Target, dynein light chain Tctex-type 1 from Oomycota: MDSAESEFSQEDVLPIAKTAIEAALKDTVYNRKKVMDWSNTLVAAVLTGLQNLNKPFKYAVTCMIMQKTGAGMSTAASCFWDPSLDGYCTVLWENSTIYCIVTVYGAAISPSASKLDH

Starting binder, an antibody Fv: VH: EVQLVESGGGLVQPGGSLRLSCAASGFIFMLYPMNWVRQAPGKGLEWVGEIRTQFHDYTTHYAESVKGRFTISRDDSKNSLYLQMNSLKTEDTAVYYCARKPHPKLEEALEKGERSPWGQGTTVTVSS VL: DIVMTQTPLSLSVTPGQPASISCKSSQSLYDSDGGIQLNWVLQKPGQSPQRLIYEASNRDSGVPDRFSGSGSGTDFTLKISRVEAEDVGVYYCMQSLGLLTFGQGTKLEIK

In silico complex, binder last:
Amino acid sequence: MDSAESEFSQEDVLPIAKTAIEAALKDTVYNRKKVMDWSNTLVAAVLTGLQNLNKPFKYAVTCMIMQKTGAGMSTAASCFWDPSLDGYCTVLWENSTIYCIVTVYGAAISPSASKLDH
Amino acid sequence: EVQLVESGGGLVQPGGSLRLSCAASGFIFMLYPMNWVRQAPGKGLEWVGEIRTQFHDYTTHYAESVKGRFTISRDDSKNSLYLQMNSLKTEDTAVYYCARKPHPKLEEALEKGERSPWGQGTTVTVSS
Amino acid sequence: DIVMTQTPLSLSVTPGQPASISCKSSQSLYDSDGGIQLNWVLQKPGQSPQRLIYEASNRDSGVPDRFSGSGSGTDFTLKISRVEAEDVGVYYCMQSLGLLTFGQGTKLEIK
């Protein structure tokens, strides 16, 4: 029984998120009027990359884009799920004016006969 | 599998207009600058123009020979690239290709190292 | 615009012999990350262009190892160690540092 494809893989997910952030934001400068559109587009790009893994998971992606101002910030996450199958990873990225925090949550889809009707 | 499929070519008279489309699949289209490249009969490859991503405001650039007549646009929700060609000249007769801008880091990480795609092209003939 | 100059423009090669194509750019092709934004593209007769080499020396997937790229800065070379009949076509260097520009193309023929 190979359960590796049914388990959340940081090795698969981390490069998707990290490379997407870098490709999108590398030479950008923080702009209050644009960051909401950037955040939405980046989430869409990451979700597309996750869908291309073609694994039996539901994914949720959050994106925070912050101006570097010297202010502190703390975030936390906790999940009520099956830690042997489900997981998440967080990517912290920055350039000279921006912090970007992307978190990917993945919950495994459990194959069963009763779930097929859903 | 990564694909680019151009369409919309045809025969048109000088001064006319034509709109080309390119449907993309198999890669994360919204992260790449996209290009139109053309090849006149018996000639080499000639860059036509580029559109950047949303993160760079979809900024466009054009070859001098088409500036003011051609407009590139994209719709990331449809994975589609467009070329609006106005005031066509016989010199615009060519096969038109859409091409993904090379991005080695992104390709190695997300596109599994496959070749950078070029479409099969769509033929535009401008003659009376 | 970055000007790309290819030599020779035409090359006739006996099968099994080596071939070499030169490409020079009007300015350095190093990007800010130290990558070299020089590509080699082959267009076989009746076909669409296909990339062979990226970043001056990296072969794309499925490209035979008889193709090799080298060079730095402004001077680049594509070599074919043993030309085969399937290698005929037009070879273009293309820079991707800025707005794409192409060399004039080198037509490779078998004699």

The site is a largely helical surface, rich in alanine and threonine. In CDR-H1, heavy I28, M30 and L31 gather around target A45. In CDR-H2, heavy Q54 and F55 meet the region around target T41, and heavy D57 forms a salt bridge with target K34. Heavy L106, A109 and L110 of CDR-H3 lie around target T19, while light D33 of CDR-L1 pairs with K26 in a target loop.

Binder residues are labelled heavy or light, and all others belong to the target. Numbering runs sequentially along each chain. All structures and binding outcomes described here come from a model, and none has been measured.

Round 1 tests heavy Q54Y in CDR-H2, and predicted affinity decreases relative to the starting design. The glutamine rests against target T41 and hydrogen-bonds to it. Tyrosine instead bonds to D37 and lies against D37 and W38, while light D33 comes close to the like-charged target E22. The new contacts apparently do not make up for what glutamine provides, and the replacement is dropped.

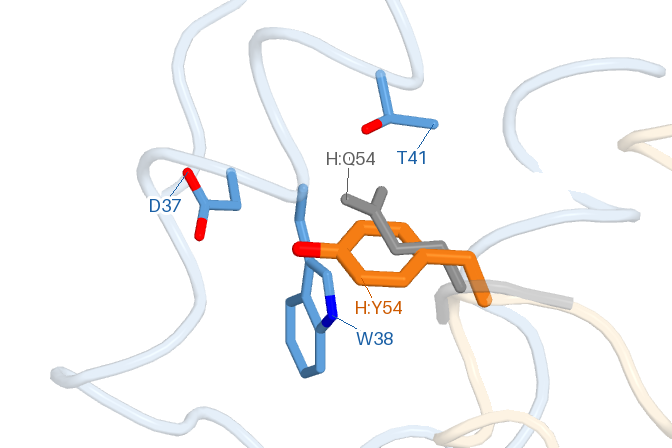
Heavy Q54Y beside target D37, W38 and T41, with the old side chain in gray, the new one in orange and target residues in blue. The close-ups each come from a single predicted structure, whose polar contacts are dashed; the discussion ignores those that don't recur across predictions.

In round 2, heavy F55I makes the modelled interaction much weaker. The phenylalanine of CDR-H2 spans target A24, L25, W38, T41 and L42, a mostly nonpolar patch. Isoleucine keeps A24, W38 and T41 but no longer reaches L25 or L42. It is hydrophobic too, so the likely shortfall is in size and shape. Phenylalanine stays.

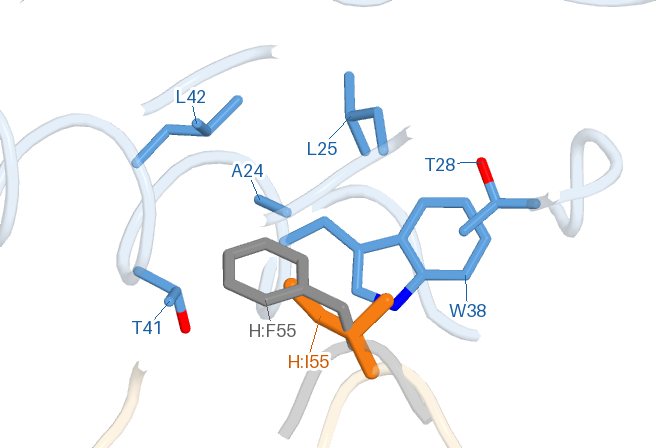
Heavy F55I among target A24, L25, W38, T41 and L42.

Heavy H56R, the CDR-H2 replacement in round 3, is predicted to improve binding. Histidine only grazes target A24, D27 and T28, whereas the longer arginine donates hydrogen bonds to the backbone of A24 and K26, where a helix gives way to a loop. These bonds are the visible change, although this comparison cannot separate gaining arginine from losing histidine. The variant becomes the best design so far.

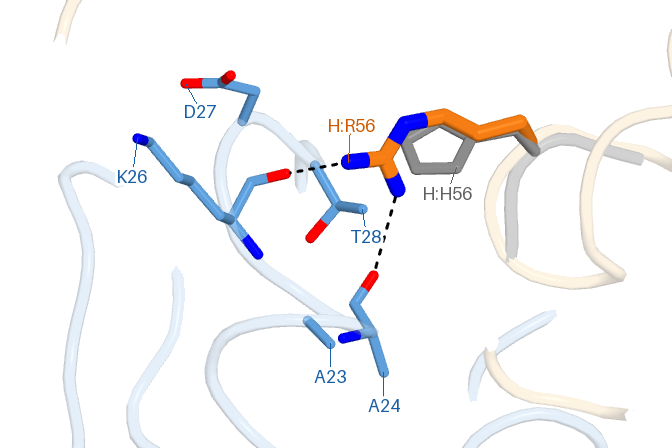
Heavy H56R near target A24, K26, D27 and T28.

Round 4 introduces heavy L110H in CDR-H3 and leaves predicted affinity about the same. Leucine contacts target I16. Histidine keeps that contact and adds hydrogen bonds to the I16 backbone and to T19, and heavy A109 now touches P15. The new bonds may only repay the cost of taking a polar ring out of water. Leucine is retained.

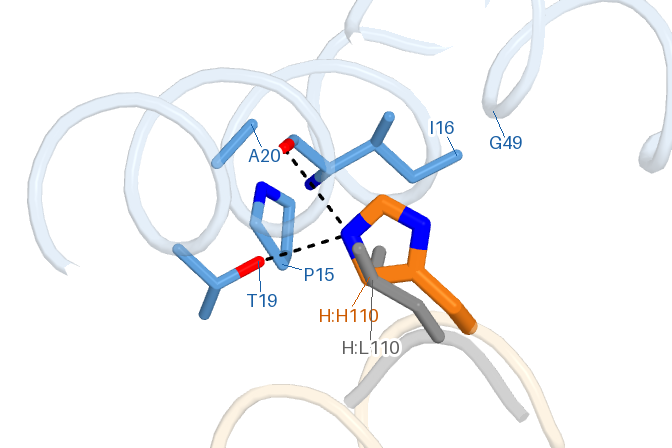
Heavy L110H with target P15, I16 and T19.

With heavy Q54H, the round 5 variant underperforms in silico. Histidine, like the glutamine it replaces, lies against target D37 and T41 and hydrogen-bonds to T41, so its own contacts do not explain the result. Next door, heavy F55 loses touch with L25, which may mean that the stiffer side chain disturbs its neighbour. Glutamine is kept.

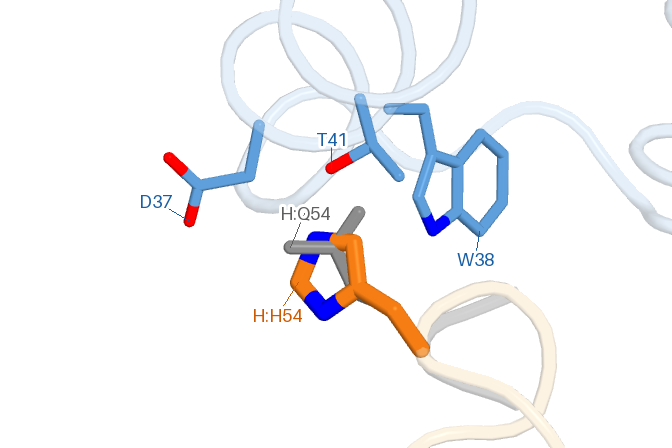
Heavy Q54H alongside target D37, W38 and T41.

Round 6 makes the replacement heavy A109V in CDR-H3, and the modelled interaction gets stronger. Alanine reaches only target T19, while valine touches P15 as well. Its extra methyl groups plausibly cover more nonpolar surface on this helix without burying a polar group. Heavy A109V joins heavy H56R in the best design so far.

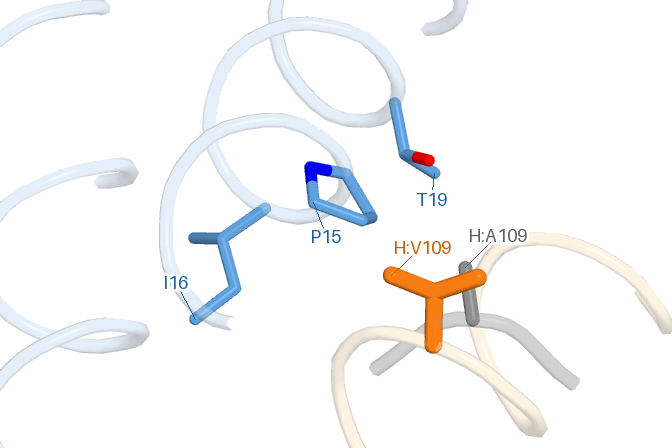
Heavy A109V facing target P15, I16 and T19.

In round 7, heavy F55H yields a design that is far less likely to bind, by the model. Histidine keeps target A24 and L25 but leaves W38, T41 and L42, instead touching T28 and bonding to the backbone of A23 and K26. Other loops shift too. Heavy M30 loses A44 and A45, heavy L31 trades A20 for A23, and heavy V109 and L110 gain I16 and T19, respectively. A smaller, polar ring seems unable to hold the nonpolar patch, and the variant is set aside.

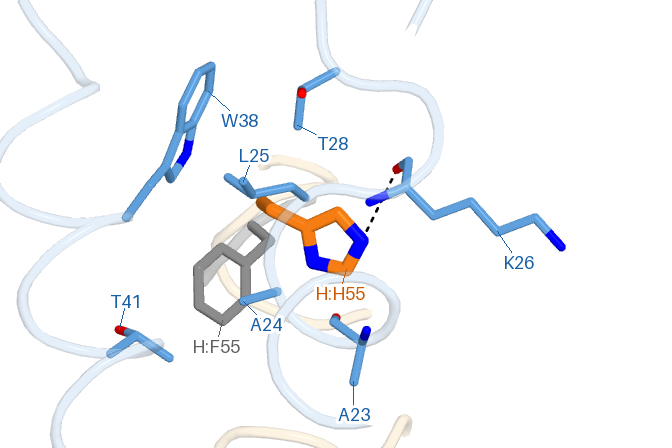
Heavy F55H amid target A23, A24, L25, K26, T28, W38 and T41.

Round 8 tries heavy L31F in CDR-H1, and predicted affinity decreases sharply. Leucine sits on target A20 and A45, and phenylalanine adds A23 and A24. Elsewhere, heavy Q54 moves its packing from T41 to W38, heavy V109 gains I16, and heavy L110 gains a backbone hydrogen bond to N52. These contacts do not readily explain the loss. One possibility is that the ring is too bulky for a close fit against the alanines. Leucine remains.

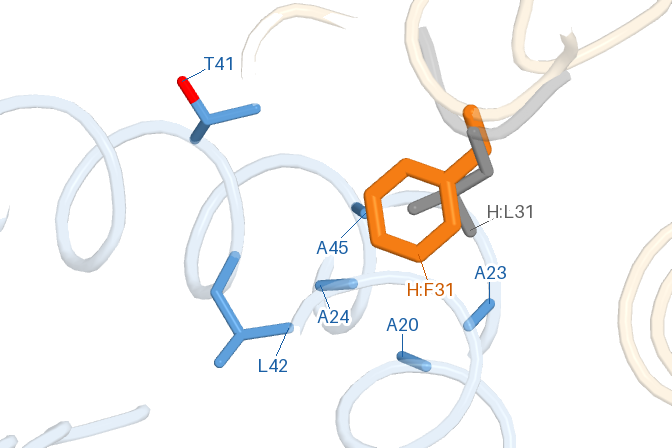
Heavy L31F against target A20, A23, A24 and A45.

Heavy F55M, in round 9, is predicted to impair binding severely. Methionine touches target A24, W38 and T41 but misses L25 and L42, as isoleucine does, and heavy Q54 no longer rests against T41. A flexible hydrophobic chain appears to be a poor substitute for a broad, rigid ring. The best design so far is unchanged.

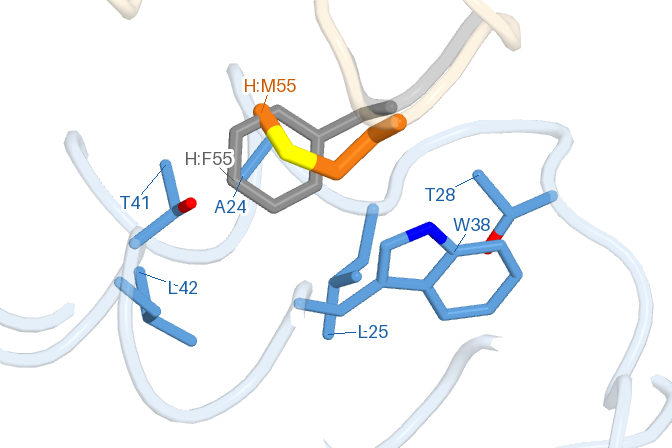
Heavy F55M with target A24, L25, W38, T41 and L42.

Round 10 places heavy I28P in CDR-H1, and the variant outperforms the best design so far in silico. Both side chains contact target A45 and T48, so the local contacts offer no explanation. Further off, heavy L31 gains A24, heavy V109 gains I16, heavy Q54 shifts its packing from T41 to W38, and heavy D57 loses its packing against K34. Proline restricts the backbone and may hold the loop in a suitable shape. It is carried forward with heavy R56 and V109.

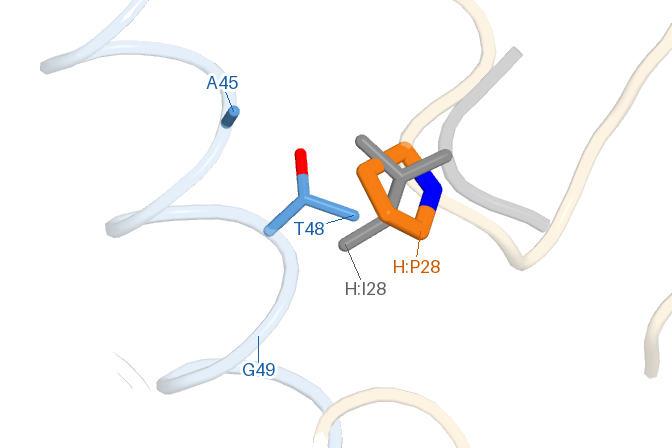
Heavy I28P next to target A45, T48 and G49.

In round 11, the replacement is heavy F55Y, and the modelled interaction gets weaker. Tyrosine preserves the ring's contacts with target A24, L25, W38 and T41 and adds hydrogen bonds to the backbone of W38 and L42. The loss is smaller than with isoleucine, histidine or methionine, which suggests that the ring shape suits the patch but that burying a hydroxyl costs more than its bonds return. Phenylalanine is retained.

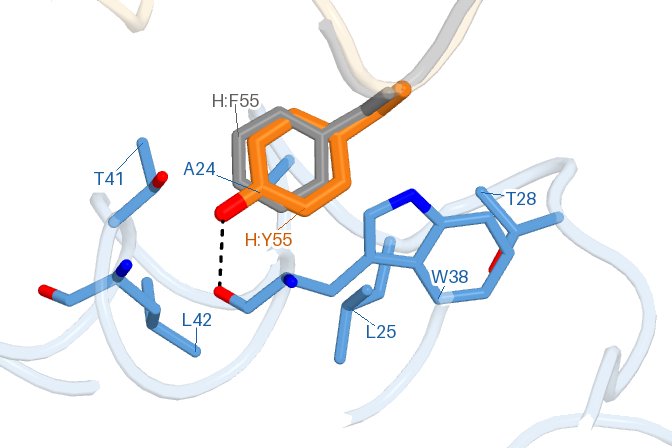
Heavy F55Y among target A24, L25, W38, T41 and L42.

Round 12 reverses a charge with heavy R56E, and the design performs about equally in silico. The arginine's bonds to the backbone of target A24 and K26 disappear, and glutamate finds no lasting partner, though heavy K105 gains a contact with T19. Those bonds therefore look dispensable, and the gain in round 3 may owe as much to removing histidine. Arginine stays in place.

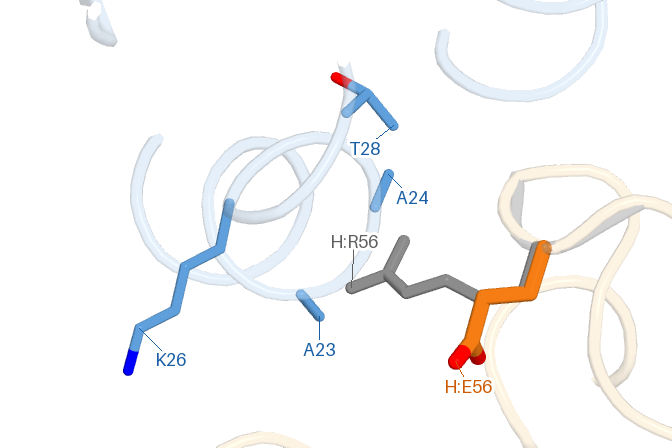
Heavy R56E near target A23, A24, K26 and T28.

Heavy L31K, in round 13, makes the design much less likely to bind, by the model. Leucine covers target A20, A24 and A45. The lysine variant cannot be placed reliably on the target, so its contacts are unknown. Alanine side chains offer nothing to offset a buried charge, which is a plausible cause. The replacement is not kept.

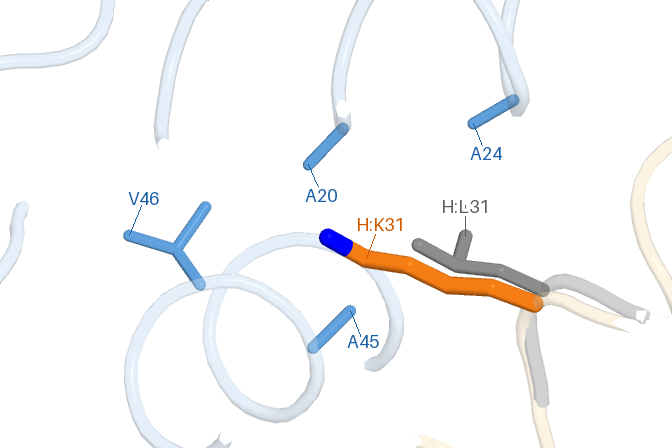
Heavy L31K, laid onto the earlier design's pose, with target A20, A24, A45 and V46.

Round 14 removes a side chain with heavy Q54G, and predicted affinity decreases. Glutamine lies against target D37 and W38 and hydrogen-bonds to T41, whereas glycine merely brushes W38 and may also loosen the loop. Taken with tyrosine and histidine, this suggests a preference for a slim, flexible polar side chain long enough to reach T41. Glutamine remains.

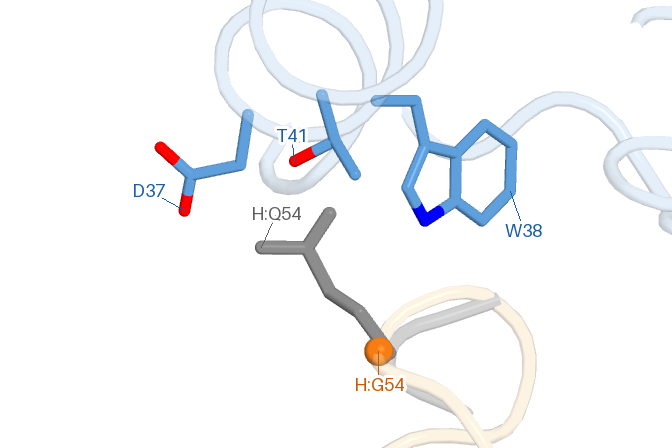
Heavy Q54G beside target D37, W38 and T41.

With heavy V109I in round 15, the modelled interaction is about as strong as before. Both residues touch target P15, I16 and T19, and heavy Q54 regains its packing against T41. Valine apparently already covers the available surface, leaving the added carbon little to do. The best design so far keeps valine.

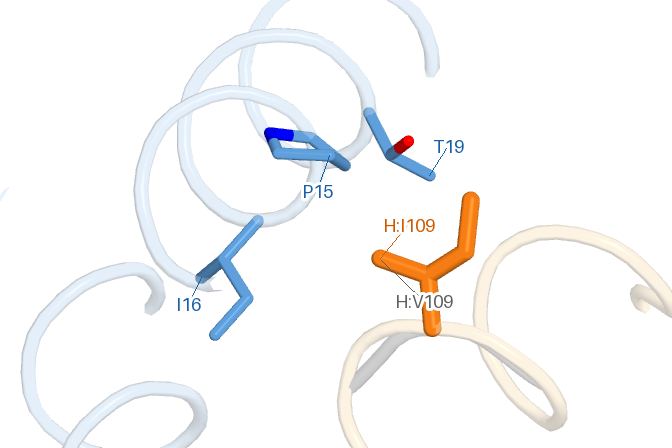
Heavy V109I facing target P15, I16 and T19.

Round 16 tests light D33E in CDR-L1, and predicted affinity is essentially unchanged. Either acid forms the salt bridge with target K26. The longer glutamate also approaches the negatively charged E22, while heavy K105 picks up T19. The preserved charge pair probably accounts for the similar result, and aspartate is kept.

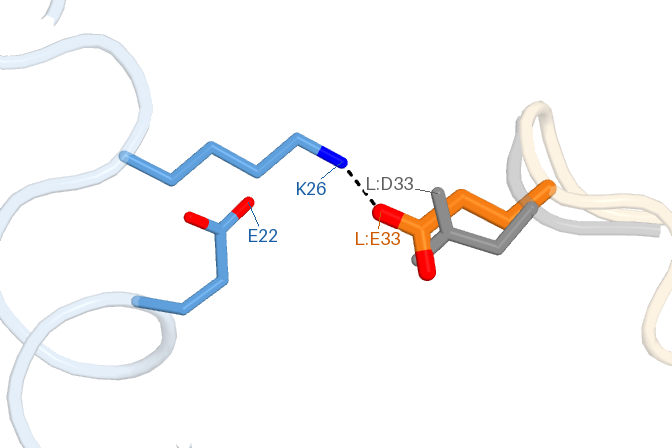
Light D33E with target E22 and K26.

In round 17, heavy L110F is predicted neither to improve nor to impair binding appreciably. Leucine contacts target I16, T19 and G49 and makes a backbone hydrogen bond to N52. Phenylalanine keeps only I16 and G49. Since histidine is also tolerated, this position seems to depend little on any particular side chain. Leucine stays.

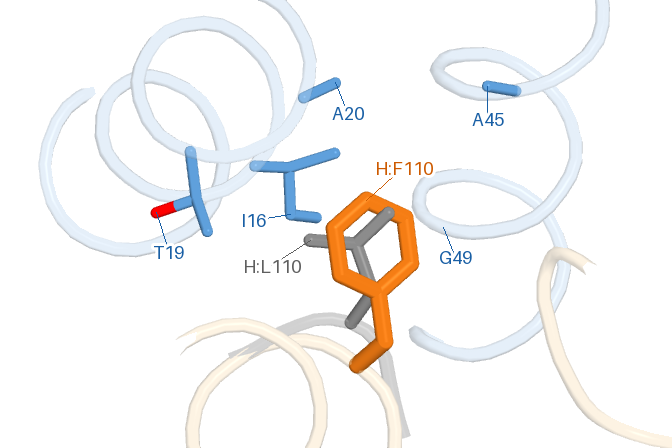
Heavy L110F near target I16, T19 and G49.

The best design overall carries heavy I28P, H56R and A109V. It far outperforms the starting design in silico, and its interface is predicted with confidence.

Its sequence: VH: EVQLVESGGGLVQPGGSLRLSCAASGFPFMLYPMNWVRQAPGKGLEWVGEIRTQFRDYTTHYAESVKGRFTISRDDSKNSLYLQMNSLKTEDTAVYYCARKPHPKLEEVLEKGERSPWGQGTTVTVSS VL: DIVMTQTPLSLSVTPGQPASISCKSSQSLYDSDGGIQLNWVLQKPGQSPQRLIYEASNRDSGVPDRFSGSGSGTDFTLKISRVEAEDVGVYYCMQSLGLLTFGQGTKLEIK

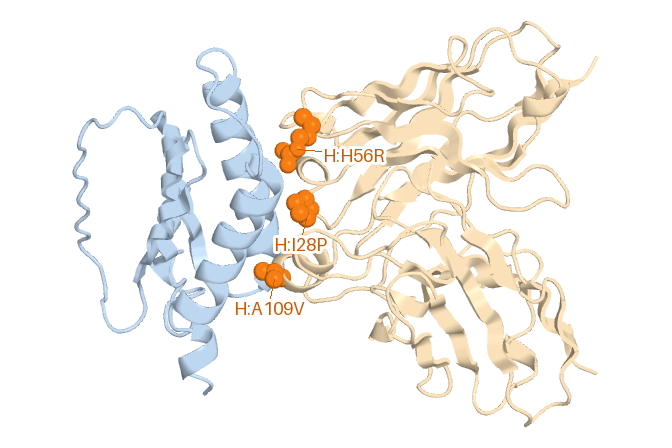
The whole final complex, with the target in pale blue, the binder in pale orange and the side chains of heavy P28, R56 and V109 as orange spheres.

Against this target, the predictions favor a closely fitted nonpolar core built on heavy F55 and L31. Heavy position 55 calls for phenylalanine over target A24, L25, W38 and T41. Tyrosine lowers predicted affinity, and isoleucine, methionine or histidine lowers it greatly. Heavy position 31 favors leucine on the alanine surface of A20, A24 and A45, where both a large ring and a positive charge are heavily penalized. Beside this core, heavy position 54 does best with glutamine bonded to T41.

Around the core, the model favors proline at heavy position 28 and a branched nonpolar residue, valine or isoleucine, at heavy position 109 against P15, I16 and T19. Heavy position 56 does better with arginine than histidine, though glutamate serves about as well as arginine. Heavy position 110 accepts leucine, histidine or phenylalanine, and light position 33 accepts either acid opposite K26. The salt bridge from heavy D57 to K34 is present in the final design, but its contribution is untested. Above all, the predictions argue against giving up the fit of the core for extra bulk or hydrogen bonds, since several variants gain contacts there and still lose predicted affinity.